# An antibody Fv against the sulfurtransferase PspE

The binder covered a surface of loops, bordered by strand and helix, on the thiosulfate sulfurtransferase PspE from Clostridiaceae. Hydrophobic side chains lay there among charged ones. All structures and binding effects described here were predicted, and none was measured.

Target sequence: MGNIRKISGRELRKMLKDRFPPLLIDVRSRRDFRKGHIGGSKNIPIEKFKDTIKKIKPDLNSTIAVYCTCGIKSAEACHILKRMGFKKIYDLGGIDNWHYRLEH

Starting Fv: VH: QVQLVQSGAEVKKPGASVKVSCKVSGYDIKSLYVHWVRQAPGKGLEWMGGFISKDKRAIYAQKFQGRVTMTEDTSTDTAYMELSSLRSEDTAVYYCATIAIRRTSNDDDDPWGRGTLVTVSS VL: QSALTQPPSASGSPGQSVTISCTGTSSDELFFNRVSWYQQHPGKAPKLMIYETSKRPSGVPDRFSGSKSGNTASLTVSGLQAEDEADYYCSSYNNFILADVFGTGTKVTVL

This is the structural model for those sequences.
Amino acid sequence: MGNIRKISGRELRKMLKDRFPPLLIDVRSRRDFRKGHIGGSKNIPIEKFKDTIKKIKPDLNSTIAVYCTCGIKSAEACHILKRMGFKKIYDLGGIDNWHYRLEH
Amino acid sequence: QVQLVQSGAEVKKPGASVKVSCKVSGYDIKSLYVHWVRQAPGKGLEWMGGFISKDKRAIYAQKFQGRVTMTEDTSTDTAYMELSSLRSEDTAVYYCATIAIRRTSNDDDDPWGRGTLVTVSS
Amino acid sequence: QSALTQPPSASGSPGQSVTISCTGTSSDELFFNRVSWYQQHPGKAPKLMIYETSKRPSGVPDRFSGSKSGNTASLTVSGLQAEDEADYYCSSYNNFILADVFGTGTKVTVL
């Protein structure tokens, strides 16, 4: 059973430069995503998260990283992923833990 | 000076298996991602899968799931690709290729082997 | 795995420019600006020309350039020379399916 691991913005930035970067998911609203997001993020709002992941069916060995505004929704998303059987789950928490450039 | 030396051409009958080797020199194979790409005569490049040394686990293209096995022997710095239940449409040149796991200014190329022709005919 | 779509051919006269497109079938296929371009001459293994969308390996002339806009990557070959006549393939890593995906290939002819 995979564990959810908390990561810093520095750790996430290093992972994003890897040959096999994580599937990075922003579970905030589309409006928040458009105001600024981490480059390479896929926006899947928490309300649609479970159904969207079930439909996409990512490989269970995919590395997945999740963030939101303050960490509550990202923790919820990570637990959903754990119940689905994903092995490598990382929680950045709130977007304020990211201290590098955002995209719009 | 990473060099990839592949095993020689093979002729196989339908239903057989083939195992192609790829010896890596000039680098420790654990520092590289070795993947396999094939090309049927007159056709494009088709990714088959690769081996993630850190996880000791292969990733396979869905088309080849169940027929392909990719392994590494780190003591000899050799990667292997085995394809089973061969059919005539598996006739192709099989390439191994490498990508550095983390790119630096010194790791800015992705060398390829010369390819191994596998011919499947009755 | 769906292939990335490229035009089957492109041509130009010596000294001119040729641009080859590479388009994913979904918006996620070109994530992380990880598009590579390979050149392949007949009977030879592919050679990396561009990595990470726009970076050139050592020894690749600066007349080869890469870019990306939305779900489309482009390779531009300027100052076209006879030796540039080859097949060109794009590729990208799709982290939804843990797979590399190659483009359909473009044959460049120098007129």

HC and LC mark the binder's heavy and light chains, each numbered sequentially, and residues without a prefix belong to the target. Each variant was made from the current lead, the best design up to that point, and compared with it.

## Around the R19–P21 loop

HC Y33I probably left the binder holding the target less tightly. The tyrosine, in CDR-H1, had packed against R19 and F20, and with isoleucine the complex could not be modelled reliably. A shorter, branched side chain may have been a poor substitute for a flat ring against this loop.

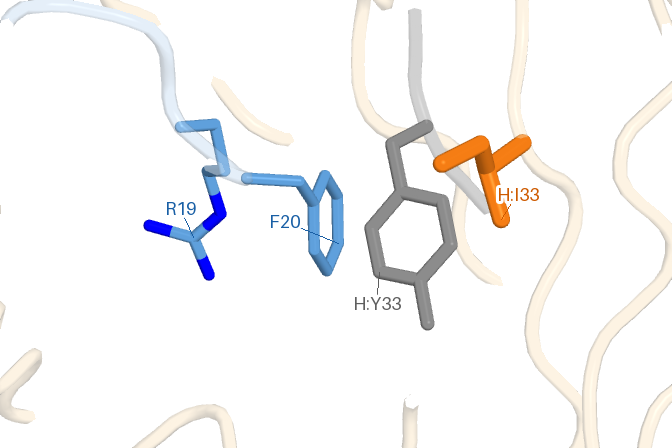
HC Y33I beside R19 and F20, with the old side chain in gray, the new one in orange and target residues in blue. The close-ups each come from a single predicted structure, whose polar contacts are dashed; the text counts only contacts that most of the models share.

Bearing HC Y33I/LC F31Y, the binder was also predicted to bind less strongly. LC F31, in CDR-L1, had made no consistent contact, and again no dependable binding geometry emerged. Adding a hydroxyl there evidently did not make up for the missing HC tyrosine.

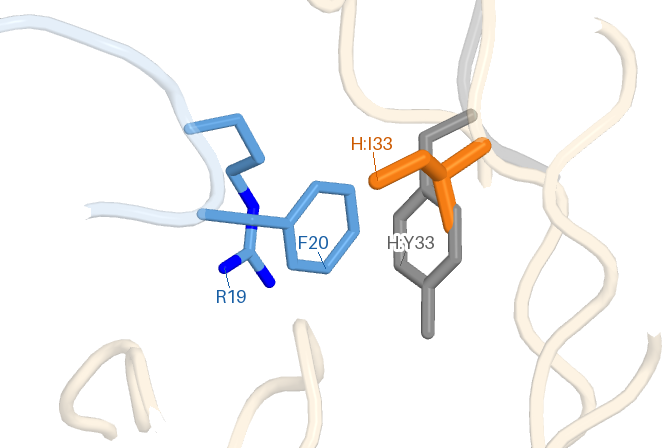
HC Y33I near R19 and F20, with the variant superimposed on the earlier design's pose.

Carrying LC Y93I, the binder was expected to attach less firmly. This CDR-L3 tyrosine had rested on F20 and P21, and without it the binder's placement became uncertain. Aromatic rings pack well against phenylalanine and proline, so hydrophobicity alone was probably insufficient.

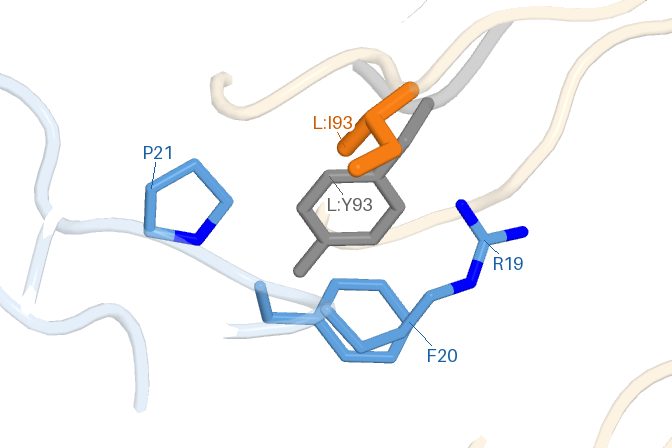
LC Y93I beside R19, F20 and P21.

The prediction for LC D100T was essentially unchanged binding, and the mutation was not kept. It removed a CDR-L3 salt bridge to R19, but the binder shifted and HC D110 paired with that arginine instead. HC R57 also gained a salt bridge to D59, while HC I99 met F20 and HC I52 left it. These exchanges may have offset the loss.

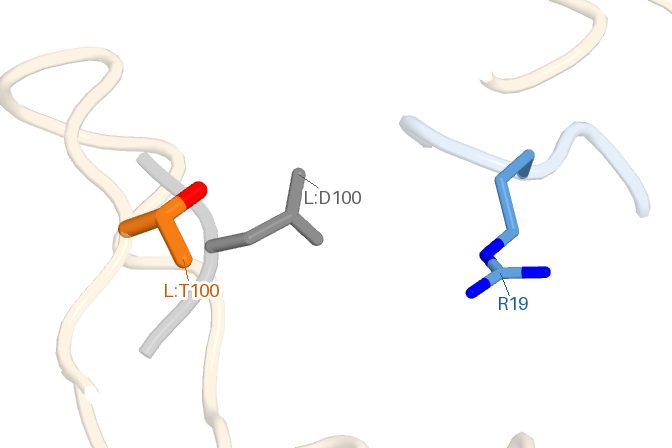
LC D100T beside R19.

LC Y93Q likely loosened binding. Glutamine replaced the ring that had lain against F20 and P21, and the model gave no trustworthy arrangement of the complex. Since neither an aliphatic nor a polar replacement had served, the position appeared to need a broad aromatic face.

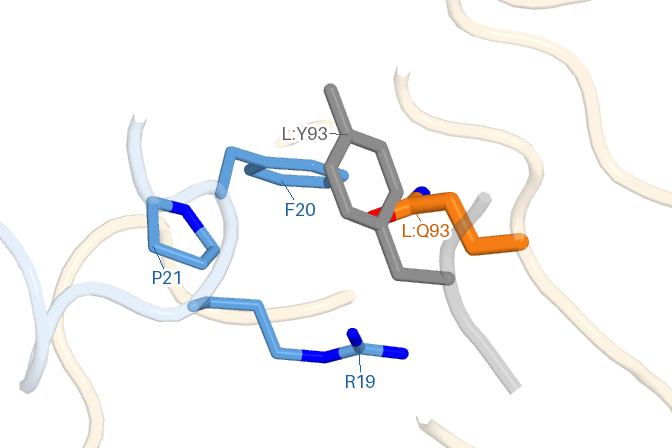
LC Y93Q beside R19, F20 and P21.

With LC F32Y/R34Y in CDR-L1, the binder was computed to bind less strongly. LC F32 had lacked a stable contact, whereas LC R34 had hydrogen-bonded to the backbone of L16, K17 and D18 and packed on P21. The variant could not be placed with confidence. Losing arginine's hydrogen-bond donors was a plausible cause, although the mutations were not tested separately.

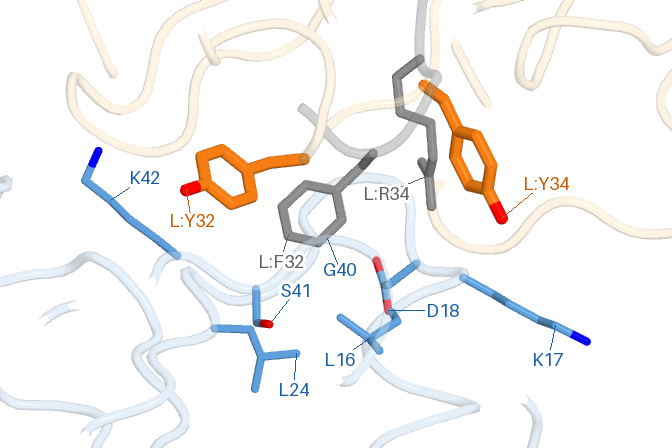
LC F32Y/R34Y near L16, K17, D18 and K42.

Carrying HC R102S, the binder was expected to attach with about equal firmness. The CDR-H3 arginine had sat close to the similarly charged K14, and serine made no lasting contact. Any repulsion relieved was apparently minor, and the starting design remained the current lead.

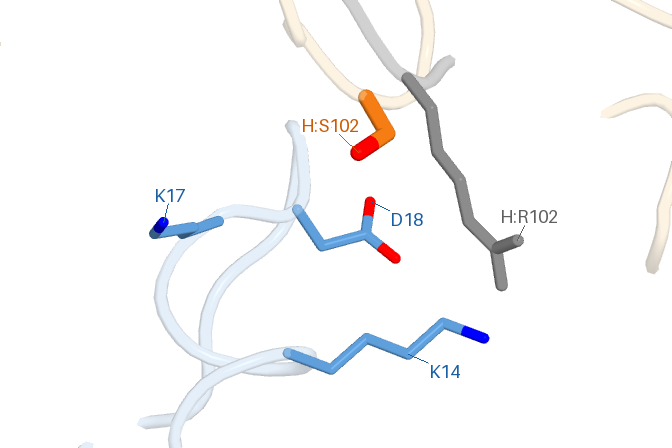
HC R102S near K14, K17 and D18.

## The light chain along L23, K42 and I56

The model indicated that LC N95D strengthened binding, and this variant became the current lead. The CDR-L3 asparagine had hydrogen-bonded to the P22 backbone and packed on L23. Aspartate, similar in size but negative, formed a salt bridge with K42 instead.

The binder also shifted, bringing LC L30 onto I44 and LC F31 onto I56. HC R57 left the like-charged K88 and paired with D59, while HC Y33 lost R19 and LC R34 lost its bond to K17. The benefit may have come from this wider resettling as much as from the new salt bridge.

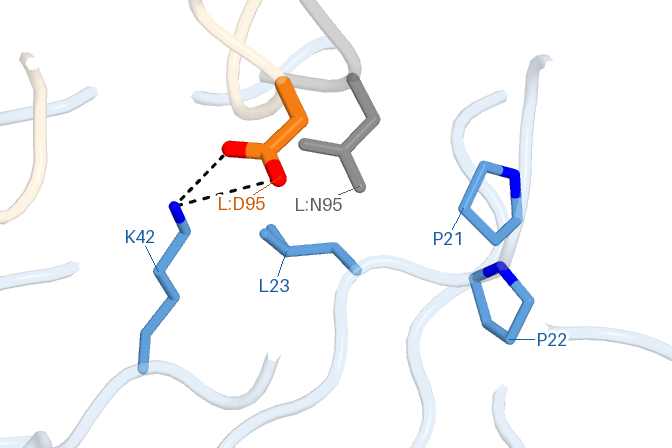
LC N95D among P21, P22, L23 and K42.

HC I101Y/LC F31S probably left the binder holding the target far less tightly. HC I101, in CDR-H3, had packed on F20 and made a backbone hydrogen bond with R19, and LC F31 had covered I56. No reliable complex was obtained. Serine was too small and polar to replace that hydrophobic cover, but this variant alone could not assign the loss to either mutation.

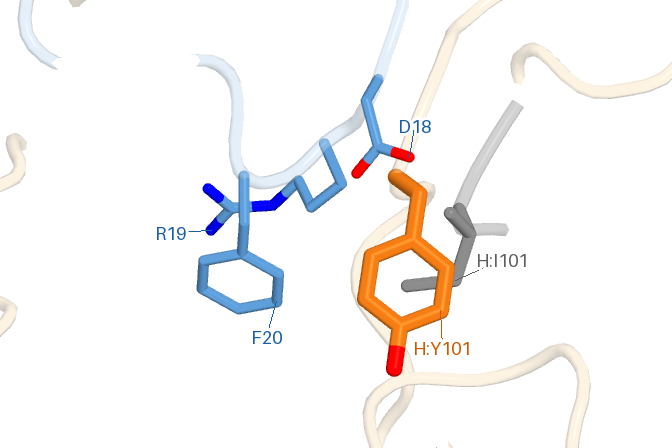
HC I101Y near D18, R19 and F20, with the variant superimposed on the earlier design's pose.

Bearing HC I101Y/LC F96W, the binder was predicted to bind more strongly, and both mutations entered the current lead. HC Y101 still packed on F20, although the backbone bond to R19 was absent from this model. In CDR-L3, LC F96 had touched L23, K42, I44, I56 and P58. The larger tryptophan kept these contacts and the backbone bond to D59, and also reached I25 and I53, while LC D95 gained packing on L23.

Either new ring could have supplied the gain. Because HC Y101 was accommodated here, LC F31S became the likelier cause of the preceding loss.

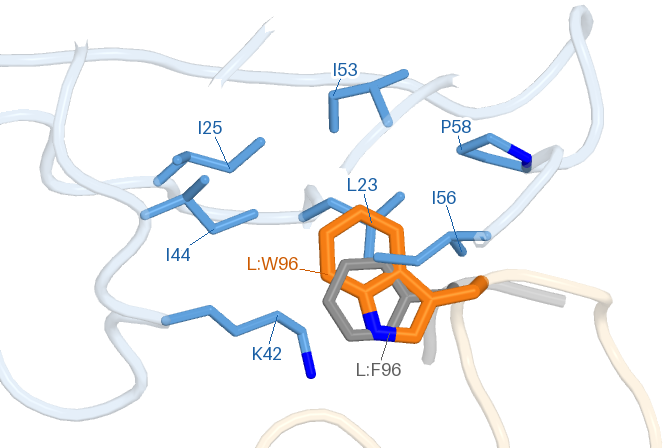
LC F96W among L23, I25, K42, I44, I53, I56 and P58.

With LC N33E, the binder was expected to attach about as firmly as before, and the mutation was set aside. Both side chains only grazed K42 from CDR-L1, so the added negative charge made no new salt bridge. The bridge from LC D95 to K42 disappeared, LC W96 gained a backbone hydrogen bond to S62, and HC R103 approached the like-charged R19. The LC D95 bridge therefore seemed not to be indispensable.

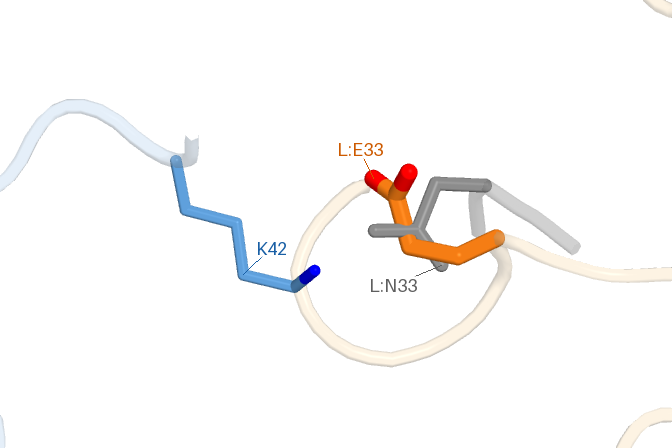
LC N33E beside K42.

## CDR-L3 and the edges of the interface

The calculation suggested that LC L98R strengthened binding, and it joined the current lead. Leucine had packed against D59 without answering its charge. Arginine preserved that packing and added a salt bridge, which probably explained the gain, even though HC R103 came close to the positive R19.

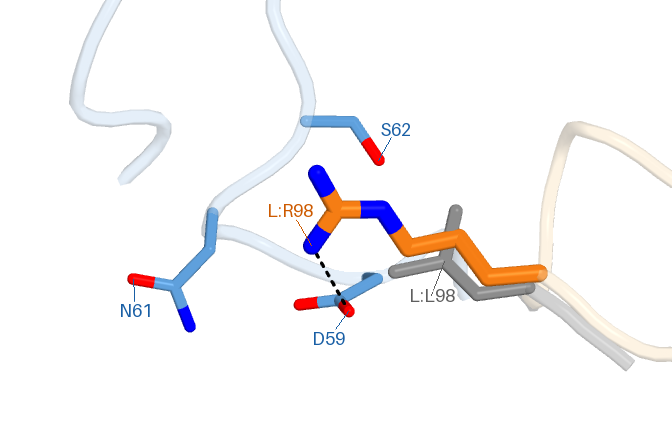
LC L98R beside D59, N61 and S62.

LC D95P likely made binding much weaker. Proline still packed on L23 and its backbone hydrogen-bonded to S62, but the K42 salt bridge was gone. Despite some new contacts elsewhere, HC R103 and LC R34 lost their bonds to the backbone of K17 and R19, respectively, and LC Y51 left R19. Since the salt bridge had been lost at little cost with LC N33E, proline's rigid backbone may have done the greater harm by altering how CDR-L3 seated the binder.

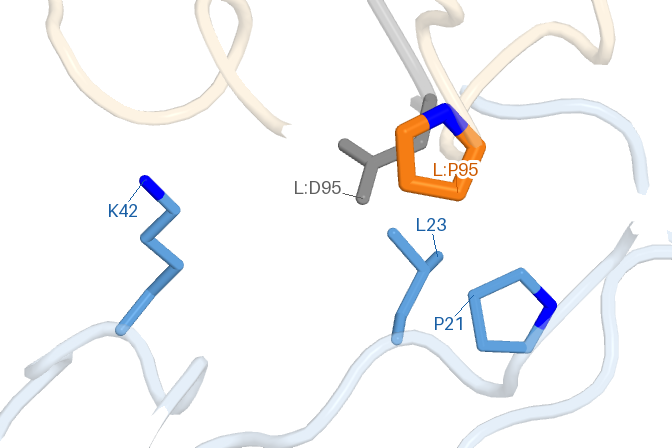
LC D95P near P21, L23 and K42.

Bearing HC S105D, the binder was computed to bind with roughly unchanged strength. Neither residue at this CDR-H3 position engaged the target consistently, so the new charge had no partner. The current lead stayed as it was.

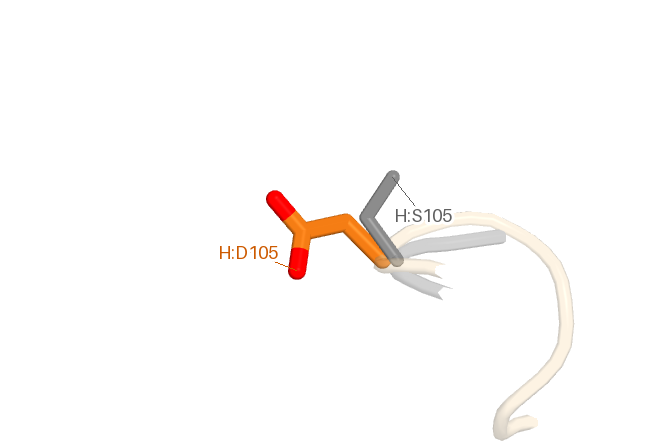
HC S105D, with no target residue close enough to be drawn.

Carrying the reversion LC W96F, the binder was expected to attach with similar firmness, and tryptophan was retained. Phenylalanine gave up I25 and I53, and LC D95 lost its packing on L23, but the ring's other contacts and the backbone bond to D59 persisted. Tryptophan's extra reach thus appeared to add little. This hinted that HC I101Y had contributed to the earlier joint gain, although LC R98 had since changed the background.

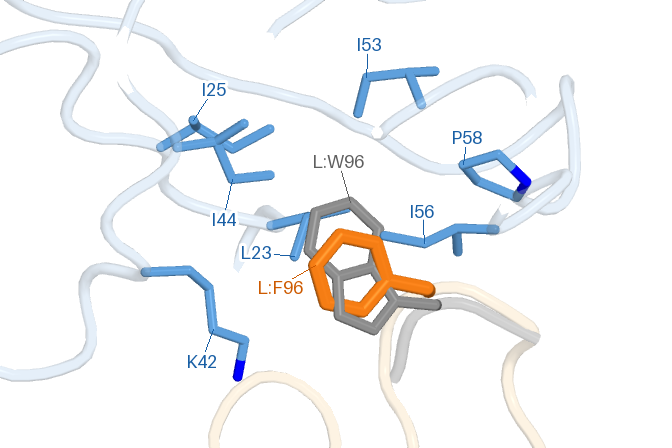
LC W96F among L23, I25, K42, I44, I53, I56 and P58.

The forecast for LC E29V was no real change in binding. Neither glutamate nor valine at this CDR-L1 position held a contact with the target, which fitted the indifference to charge and shape. It was not adopted.

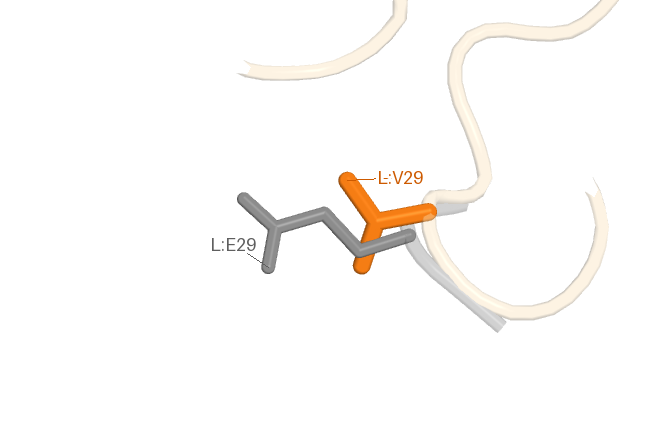
LC E29V, with no target residue close enough to be drawn.

HC D108E probably left the binder holding the target just as tightly, and it was not kept. The CDR-H3 aspartate had only brushed R19, and the longer glutamate did no more.

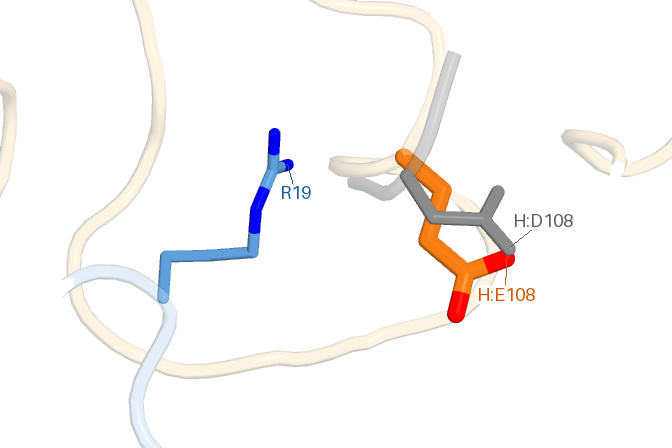
HC D108E near R19.

## The interface as a whole

The best design combined HC I101Y with LC N95D/F96W/L98R. It was predicted to bind far better than the starting Fv, and its interface was modelled with confidence.

Final Fv: VH: QVQLVQSGAEVKKPGASVKVSCKVSGYDIKSLYVHWVRQAPGKGLEWMGGFISKDKRAIYAQKFQGRVTMTEDTSTDTAYMELSSLRSEDTAVYYCATIAYRRTSNDDDDPWGRGTLVTVSS VL: QSALTQPPSASGSPGQSVTISCTGTSSDELFFNRVSWYQQHPGKAPKLMIYETSKRPSGVPDRFSGSKSGNTASLTVSGLQAEDEADYYCSSYNDWIRADVFGTGTKVTVL

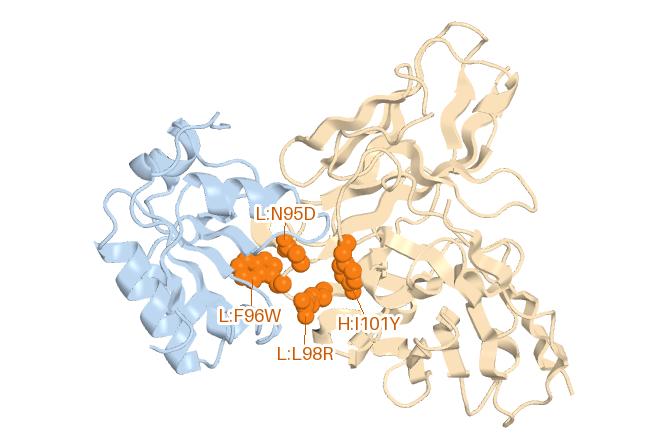
The final complex, with the target in pale blue, the binder in pale orange and the side chains that differ from the start as orange spheres.

The predictions favored aromatic rings around F20, with tyrosines at HC 33, LC 93 and, less certainly, HC 101. The hydrophobic patch around L23, I44 and I56 suited either phenylalanine or tryptophan at LC 96, flanked by LC L30 and LC F31. Around these patches, the favored polar residues were aspartate at LC 95 near K42, arginine at LC 98 against D59, and probably arginine at LC 34 to bond with the target's loop backbone. In the final model, HC R57 also paired with D59, and HC D110 with R19.

The predictions argued against isoleucine at HC 33, non-aromatic replacements at LC 93, proline at LC 95 and, tentatively, serine at LC 31. Changes at positions with little or no direct contact, including HC 102, HC 105, HC 108, LC 29 and LC 33, offered no expected gain in binding.